# Nanobody substitutions against a Marinobacter HigB toxin

The target is a type II toxin-antitoxin system HigB family toxin from Marinobacter.

Target sequence: MRLVGRERVSSSNIGDPSAQAWLSVWMSEISEAQWSSPCDLLDHYPSAQDQGNGMFLFSIGDRGLYLEVLISFSQKIACILHISESNES

Starting nanobody (VHH), numbered sequentially along the chain: EVQLQASGGGLVQPGGSLRLSCAASGITFRINIMSWYRQAPGKQREVVATILSDGVTDYQDSVEGRFTISRDMAKNTVYLQMNSLKPEDTAVYFCNALSFYRGEQDYWGQGTQVTVSS

Co-folded model of the target and the binder:
């Protein structure tokens, strides 16, 4: 898939090395992915959350960080919108 | 009815510049992604540049540094400034709008011919 917004990851203030490693792998996998539907995505990332209207949340490890991504499967584009922190403890 | 009107194509010499415009009309909802595509004779349509609603841009490697995508939110118009044009940029250029309002919907404009020839 074509990945847009990589600079939002590199400019983030995430200091956790395991989260940075997860994001690095995720960006590589998305860029090479040939997903045709949300089902294909969820087969690869079962814990991803389909928010509807093309929005997906990916849990960055299990540390309460989420990657917000807008995905068009018809155009094969994934847009990194935001890295959100858990507000639940 | 959503309509995309692309314009600004023409014939230019190598090293020349053109500015393409794509005006969207009939839109009552947010457009999330706008892109320029091109298709040369006998080739598949390919993405050239993309702009997100928050202004983030992305470019095909072969045009990065030469082409600039921008948008005027008030006019619902996207532009493609093409500088340092090469013969390999010759193609029909199409604009595309992608919305996720009540599901994914894409809209295509009519093509505008760009020809770069000495």
């Amino acid at each position: 898939m074509r990945l847009v917004g990589r600079e939002r990851v590199s400019s983030s203030n995430i200091g956790d090395p395991s989260a940075q490693a997860w994001l690095s792998v995720w960006m590589s996998e998305i860029s090479e992915a040939q997903w045709s539907s949300p089902c294909d995505l969820l087969d690869h990332y079962p814990s991803a959350q389909d928010q509807g209207n093309g929005m997906f949340l990916f849990s960055i490890g299990d540390r309460g960080l989420y990657l917000e991504v807008l995905i068009s499967f018809s155009q094969k584009i994934a847009c990194i919108l935001h890295i959100s922190e858990s507000n639940e403890s | 009815e959503v309509q995309l009107q692309a314009s600004g194509g023409g014939l230019v010499q190598p090293g020349g510049s053109l500015r393409l415009s794509c005006a969207a009309s009939g839109i009552t909802f947010r457009i999330n992604i706008m892109s320029w595509y091109r298709q040369a004779p006998g080739k598949q349509r390919e993405v050239v540049a993309t702009i997100l609603s928050d202004g983030v841009t992305d470019y095909q490697d072969s045009v990065e540094g030469r082409f600039t995508i921008s948008r005027d939110m008030a006019k619902n118009t996207v532009y493609l400034q093409m500088n340092s044009l090469k013969p390999e940029d010759t193609a029909v250029y199409f604009c595309n709008a992608l919305s996720f309002y009540r599901g994914e919907q894409d809209y295509w404009g009519q093509g505008t011919q760009v020809t770069v020839s000495s």

All structures and outcomes here are computed rather than measured, with each effect judged by comparing predicted interfaces.

## Step 1: N96T

N96T, in the binder's CDR3, comes out ahead in the prediction. N96 hydrogen bonds to target Q75, whereas threonine only grazes it. The gains appear nearby: binder Y37 settles against Q75, L98 meets target S72, and E104 bonds to the backbone of target F73. The shorter side chain may let these neighbours seat more closely. This design becomes the baseline.

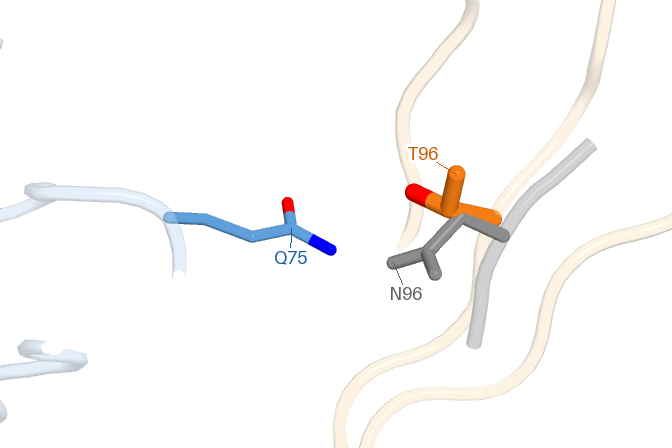
N96T beside target Q75, with the old side chain in gray, the new one in orange and the target in blue. In every panel, a dashed line is a polar contact in that particular model; only those that persist from model to model count as bonds in the text.

## Step 2: S53R and T96N

Combining S53R in CDR2 with the reversion T96N gives a poorer predicted binder. Binder position 53 has no steady target contact as serine or arginine. The restored asparagine only brushes target Q75, and binder Y37 loses its packing there. Since this undoes a gain from step 1, the reversion is the likelier cause.

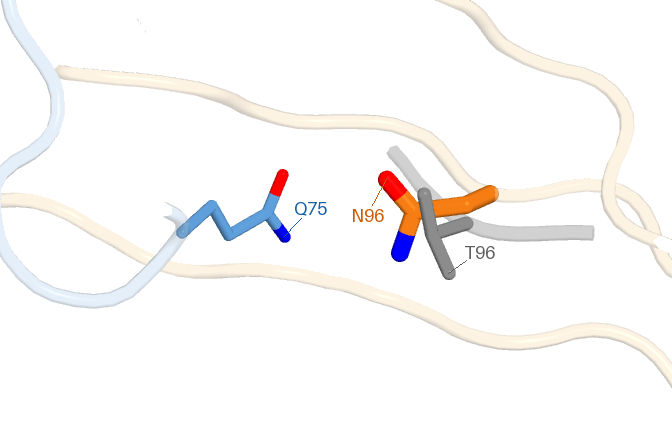
The T96N reversion next to target Q75.

## Step 3: V56L

V56L in CDR2 is predicted to be neutral. Valine skims target V4, G5, E7 and R8, while the longer leucine rests properly against V4 and R8. Binder I33 also gains target L70, but L52 loses target V4 and Y37 loses its packing against target Q75. The changes seem to cancel, and the baseline keeps valine.

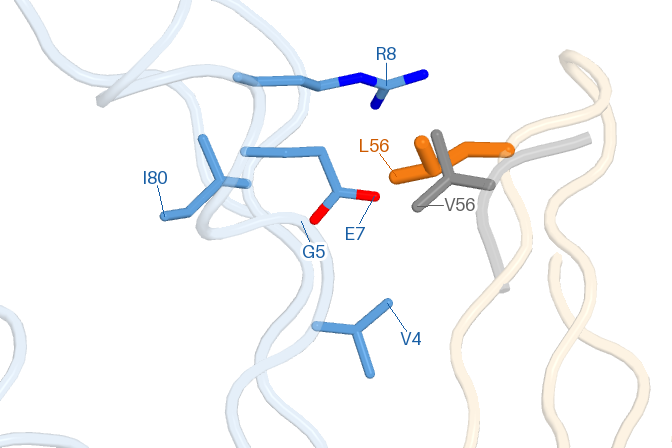
V56L among target V4, G5, E7, R8 and I80.

## Step 4: I33T and T96D

I33T in CDR1, together with T96D, is expected to hurt badly. The variant cannot be placed reliably on the target, so there are no new contacts to read. Threonine may weaken the hydrophobic contact that I33 makes with target C79, and aspartate may put a poorly compensated charge beside target Q75. Either could be responsible.

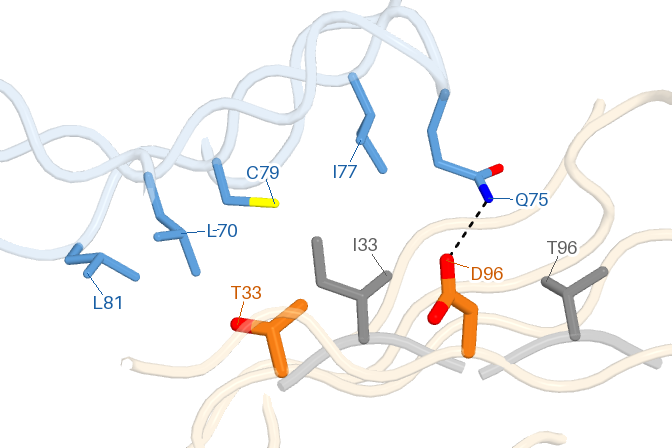
I33T and T96D with target L70, Q75, I77, C79 and L81.

## Step 5: S35M and V56R

With S35M in CDR1 and V56R in CDR2, the design falls far behind in the prediction. No trustworthy binding arrangement emerges. Binder S35 sits at the edge of target Q75 and I77, where methionine may not fit, and arginine at 56 would bring a positive charge near target R8, although E7 is also close. Both explanations are guesses from the baseline structure.

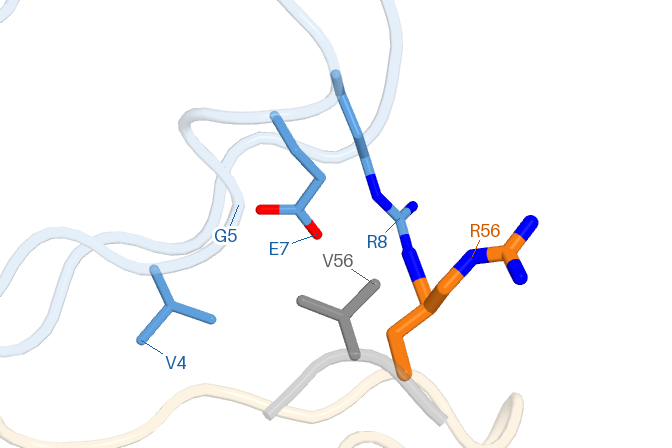
V56R near target V4, G5, E7 and R8.

## Step 6: I33V and Q105R

Pairing I33V with Q105R in CDR3 is predicted to be deleterious. Valine is one carbon smaller than isoleucine, and firm contact with target C79 fades to a light touch on I77 and C79. Binder Y37 also loses its hydrogen bond and packing with target Q75, and E104 loses its bond to the target F73 backbone. Position 105 makes no steady contact either way, which points tentatively to the lost bulk at 33.

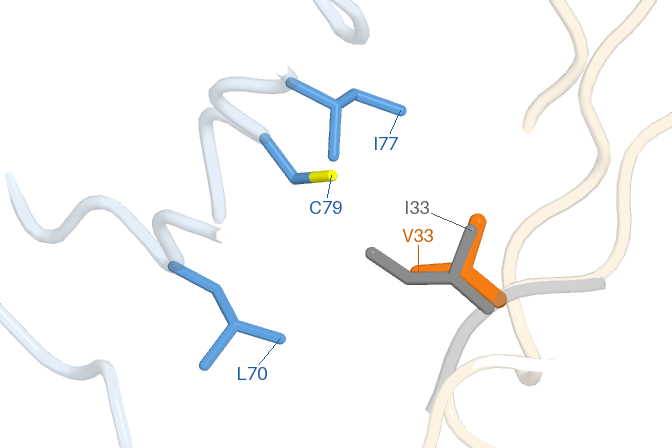
I33V facing target L70, I77 and C79.

## Step 7: D58Y and T96Y

D58Y in CDR2 plus T96Y makes a much poorer predicted binder, with no dependable placement on the target. In the baseline, D58 forms a salt bridge with target R2 and lies against V4. Tyrosine cannot replace that charge pairing, and a ring at 96 could crowd target Q75. The step does not separate these possible costs.

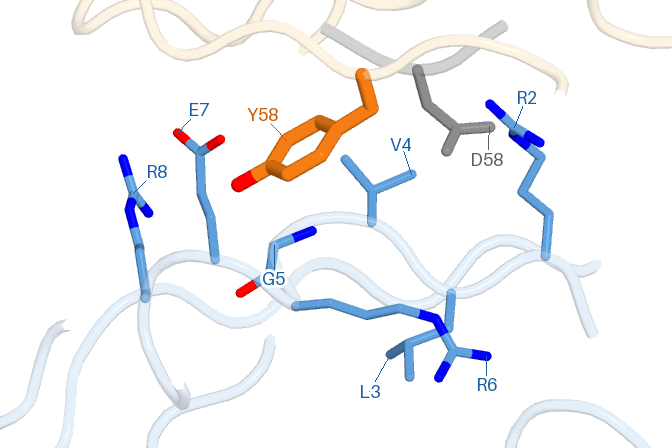
D58Y alongside the target stretch from R2 to R8.

## Step 8: T96I and L98E

The CDR3 substitutions T96I and L98E come out behind in the prediction. The contacts do not explain why. I96 fits against target Q75, E98 hydrogen bonds to target S72, S74 and Q75, and binder I33 and D106 gain contacts too. One possibility is that stripping water from a glutamate, at a site leucine used to fill, costs more than the new bonds return.

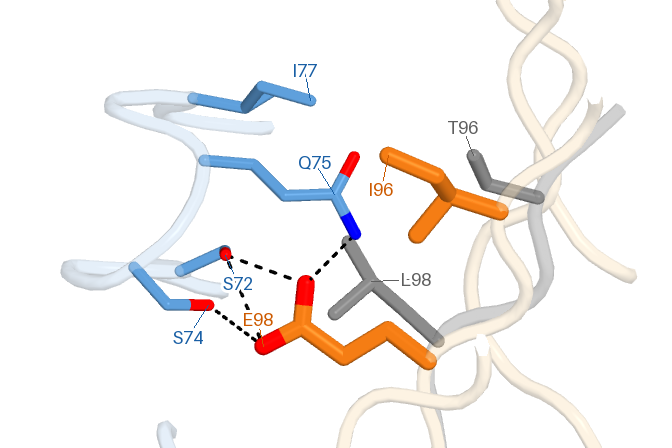
L98E and T96I with target S72, S74, Q75 and I77.

## Step 9: V56L and L98I

Together, V56L and L98I are predicted to be beneficial. L56 lies against target V4, E7 and R8, while I98 keeps leucine's partners, target S72 and Q75. As in step 3, binder I33 gains target L70 and L52 loses V4, but this time Y37 keeps its packing. Because V56L alone is neutral, the beta-branched isoleucine probably makes the difference, by itself or with L56. Both substitutions enter the baseline.

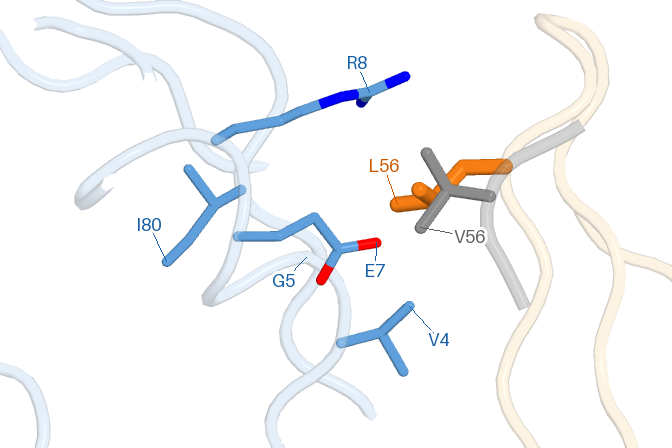
V56L shown against target V4, G5, E7, R8 and I80.

## Step 10: S53R and F100Y

S53R with F100Y in CDR3 is expected to help. Tyrosine keeps the ring's contacts with target N53, G54, L70 and I71 and adds hydrogen bonds to the backbone of I71 and S72. Binder R53 again finds no steady partner. The likely source of the gain is therefore the new hydroxyl, which can satisfy backbone groups on a target strand. Both substitutions are carried forward.

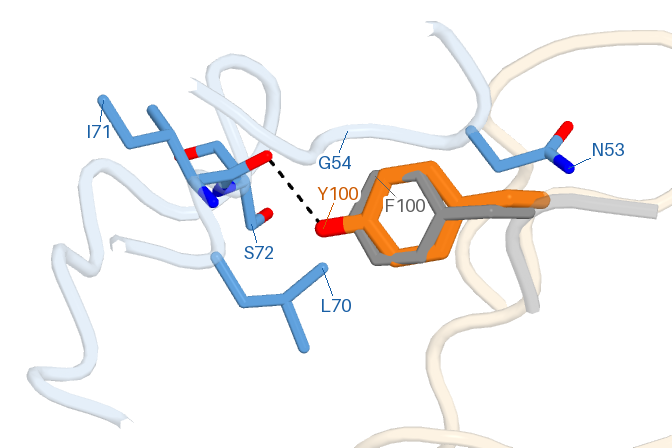
F100Y amid target N53, G54, L70, I71 and S72.

## Step 11: T50Q and E104H

T50Q in CDR2 and E104H in CDR3 are predicted to be strongly deleterious as a pair, and the binder's position becomes uncertain. Baseline T50 hydrogen bonds to target R2, while E104 bonds to target S72 and S74 and to the backbone of F73 and S74. Histidine is unlikely to reproduce that carboxylate network, though the longer glutamine at 50 could also be at fault.

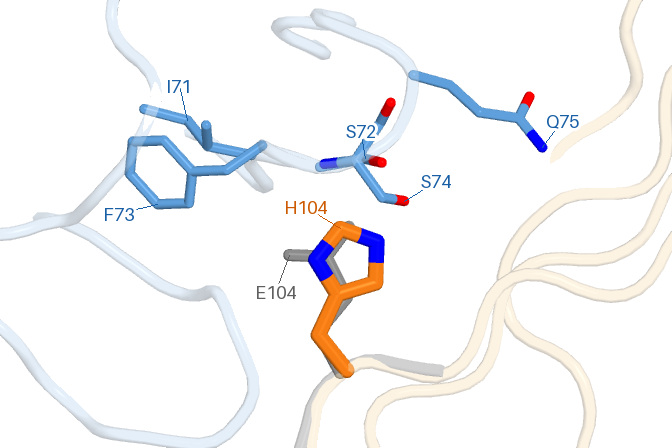
E104H, laid onto the earlier design's pose, with target I71 through Q75.

## Step 12: L56W and E104S

The variant carrying L56W and E104S lands far behind in the prediction. It has no convincing docked structure. Serine is probably too short to span the target S72 to S74 segment as glutamate does, and tryptophan may overfill leucine's place by target V4 and R8. Steps 11 and 12 both suggest that E104 matters, but neither isolates it.

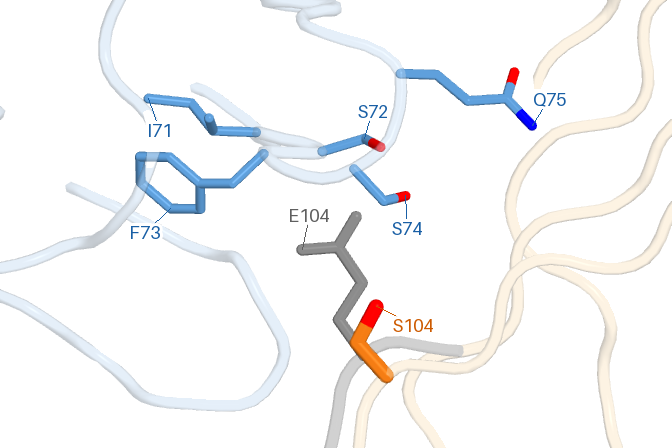
E104S, superimposed on the earlier design's pose, beside target I71 through Q75.

## Step 13: I98L

On its own, the reversion I98L yields a much poorer predicted binder. Leucine contacts target L70 and S72 instead of S72 and Q75, and the whole binder shifts. Binder T50 loses its bond to target R2, I33 leaves L70, and Y37 switches its bond to the Q75 backbone. New bonds from binder Y59 to R2 and T96 to Q75 apparently do not compensate. Earlier baselines accommodate leucine, so the size of this preference may depend on the substitutions made since.

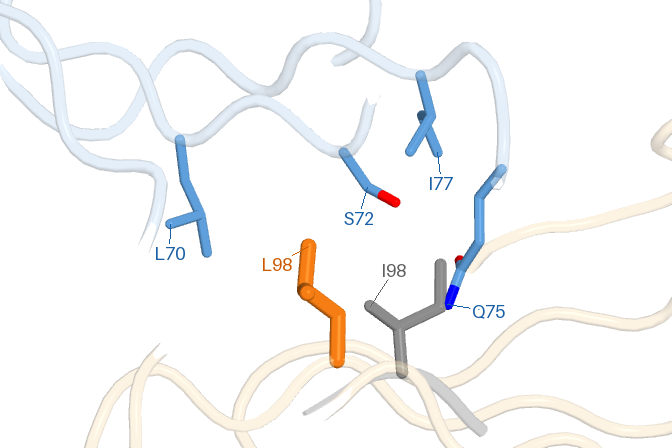
I98L with target L70, S72, Q75 and I77.

## Step 14: L52S and L56I

In CDR2, L52S combined with L56I is expected to hurt. Serine gives up leucine's close contact with target C79 and only skims C79 and L81, while binder D54 loses its salt bridge to target R8. I56 retains target V4 and R8 and adds L81, and binder I33 and T96 gain contacts with target I77 and Q75, respectively. The missing hydrophobic bulk at 52 and the lost salt bridge plausibly outweigh those additions.

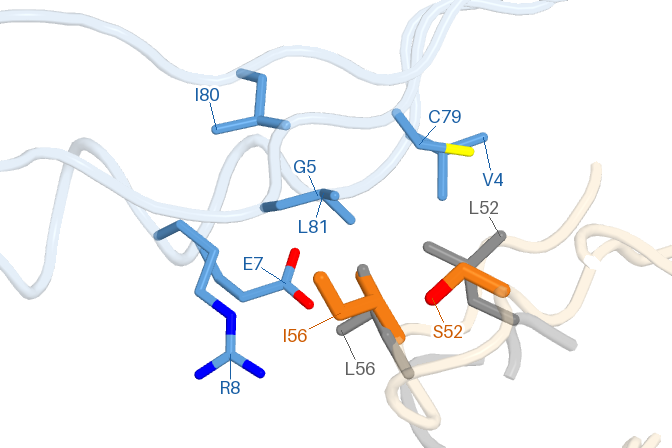
L56I and L52S with target residues including V4, R8, C79 and L81.

## Step 15: T96N and I98L

Making both reversions, T96N and I98L, puts the design far behind in the prediction. Position 96 remains in marginal contact with target Q75, while leucine sits only loosely by S72, S74 and Q75. Binder D106 gains a hydrogen bond to Q75, evidently to little effect. Given step 13, losing isoleucine could be enough to account for the result.

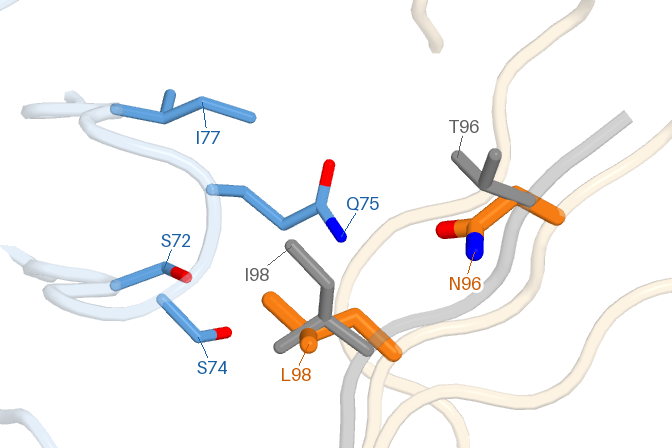
I98L and T96N near target S72, S74, Q75 and I77.

## Step 16: Y100W

Y100W comes out about level with the baseline in the prediction. Tryptophan covers target N53, G54, L70, I71 and S72 but lacks tyrosine's bonds to the target backbone. Its larger ring surface may make up for them, which suggests that this site accepts more than one aromatic solution. Y100 stays.

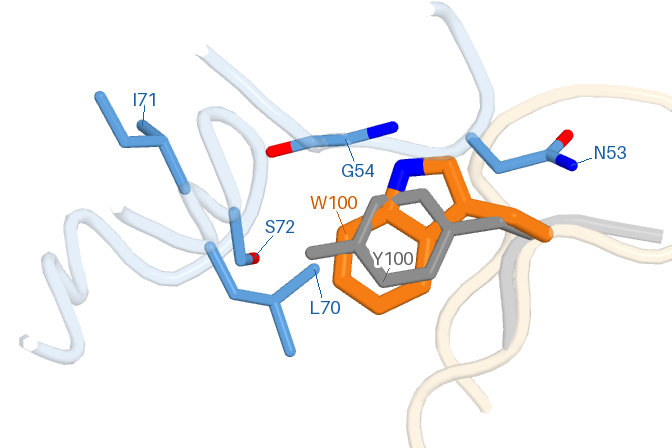
Y100W against target N53, G54, L70, I71 and S72.

## Step 17: F29S and N32Q

The CDR1 pair F29S and N32Q produces a better predicted binder. With its extra methylene, glutamine rests against target L70, which asparagine hardly reaches. In CDR3, T96 gains a hydrogen bond to target Q75, and D106 bonds to S74 and Q75. Position 29 has no steady contact before or after, so N32Q is the more direct explanation, though F29S could alter the loop's shape. Both join the baseline.

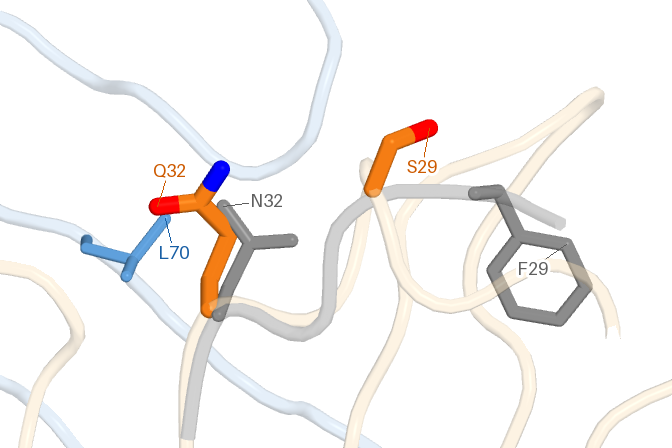
N32Q and F29S with target L70.

## Step 18: D54V and Y100L

D54V in CDR2 together with Y100L is expected to hurt greatly. Valine cannot keep aspartate's salt bridge to target R8. Leucine at 100 holds on to target L70 alone, losing N53, G54 and the backbone bonds. Binder D106 also loses contacts, while R102 and E104 pick up others with target N53 and S74, respectively. Both substitutions remove substantial interactions, so both may contribute.

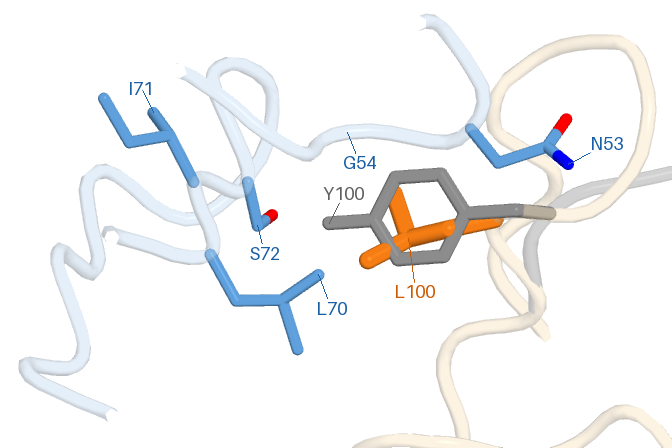
Y100L beside target N53, G54, L70, I71 and S72.

## The final design and what this target wants

The best design is the baseline from step 17, which carries F29S, N32Q, S53R, V56L, N96T, L98I and F100Y. It comes out far ahead of the starting nanobody in the prediction, and its interface is modelled with confidence.

Final sequence: EVQLQASGGGLVQPGGSLRLSCAASGITSRIQIMSWYRQAPGKQREVVATILRDGLTDYQDSVEGRFTISRDMAKNTVYLQMNSLKPEDTAVYFCTAISYYRGEQDYWGQGTQVTVSS

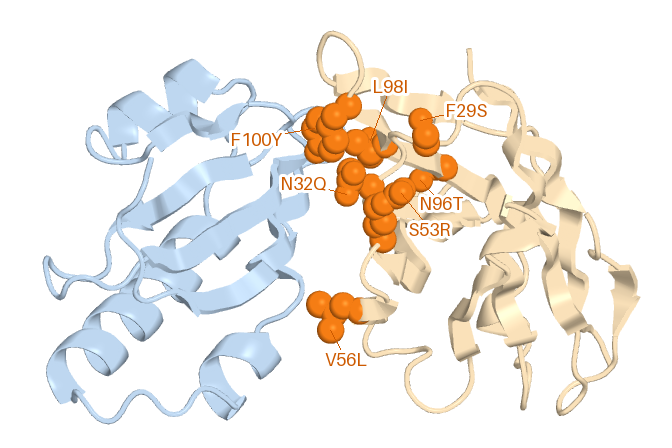
The whole final complex, with the target in pale blue, the binder in pale orange and side chains that differ from the start as orange spheres.

Along target L70 to Q75, the predictions favor a closely fitted CDR3: a small threonine at 96, isoleucine at 98, and tyrosine at 100, where tryptophan does about as well. Binder E104 and D106 supply carboxylates for hydrogen bonding to the S72 to Q75 segment, and framework Y37 helps hold Q75.

Around target R2 and R8, the favored design offers complementary charges from binder D58 and D54, supported by a hydrogen bond from T50 and nonpolar contact from V47. Medium-sized aliphatic side chains at binder 33, 52 and 56 cover target L70, C79 and V4, with Q32 also reaching L70.

The predictions argue most directly against returning to leucine at 98. With less certainty, because those substitutions come in pairs, they also disfavor shrinking 33 or 52, removing the acids at 54, 58 or 104, losing the ring at 100, placing an acid at 96 or 98, and putting very large side chains at 56 or 96.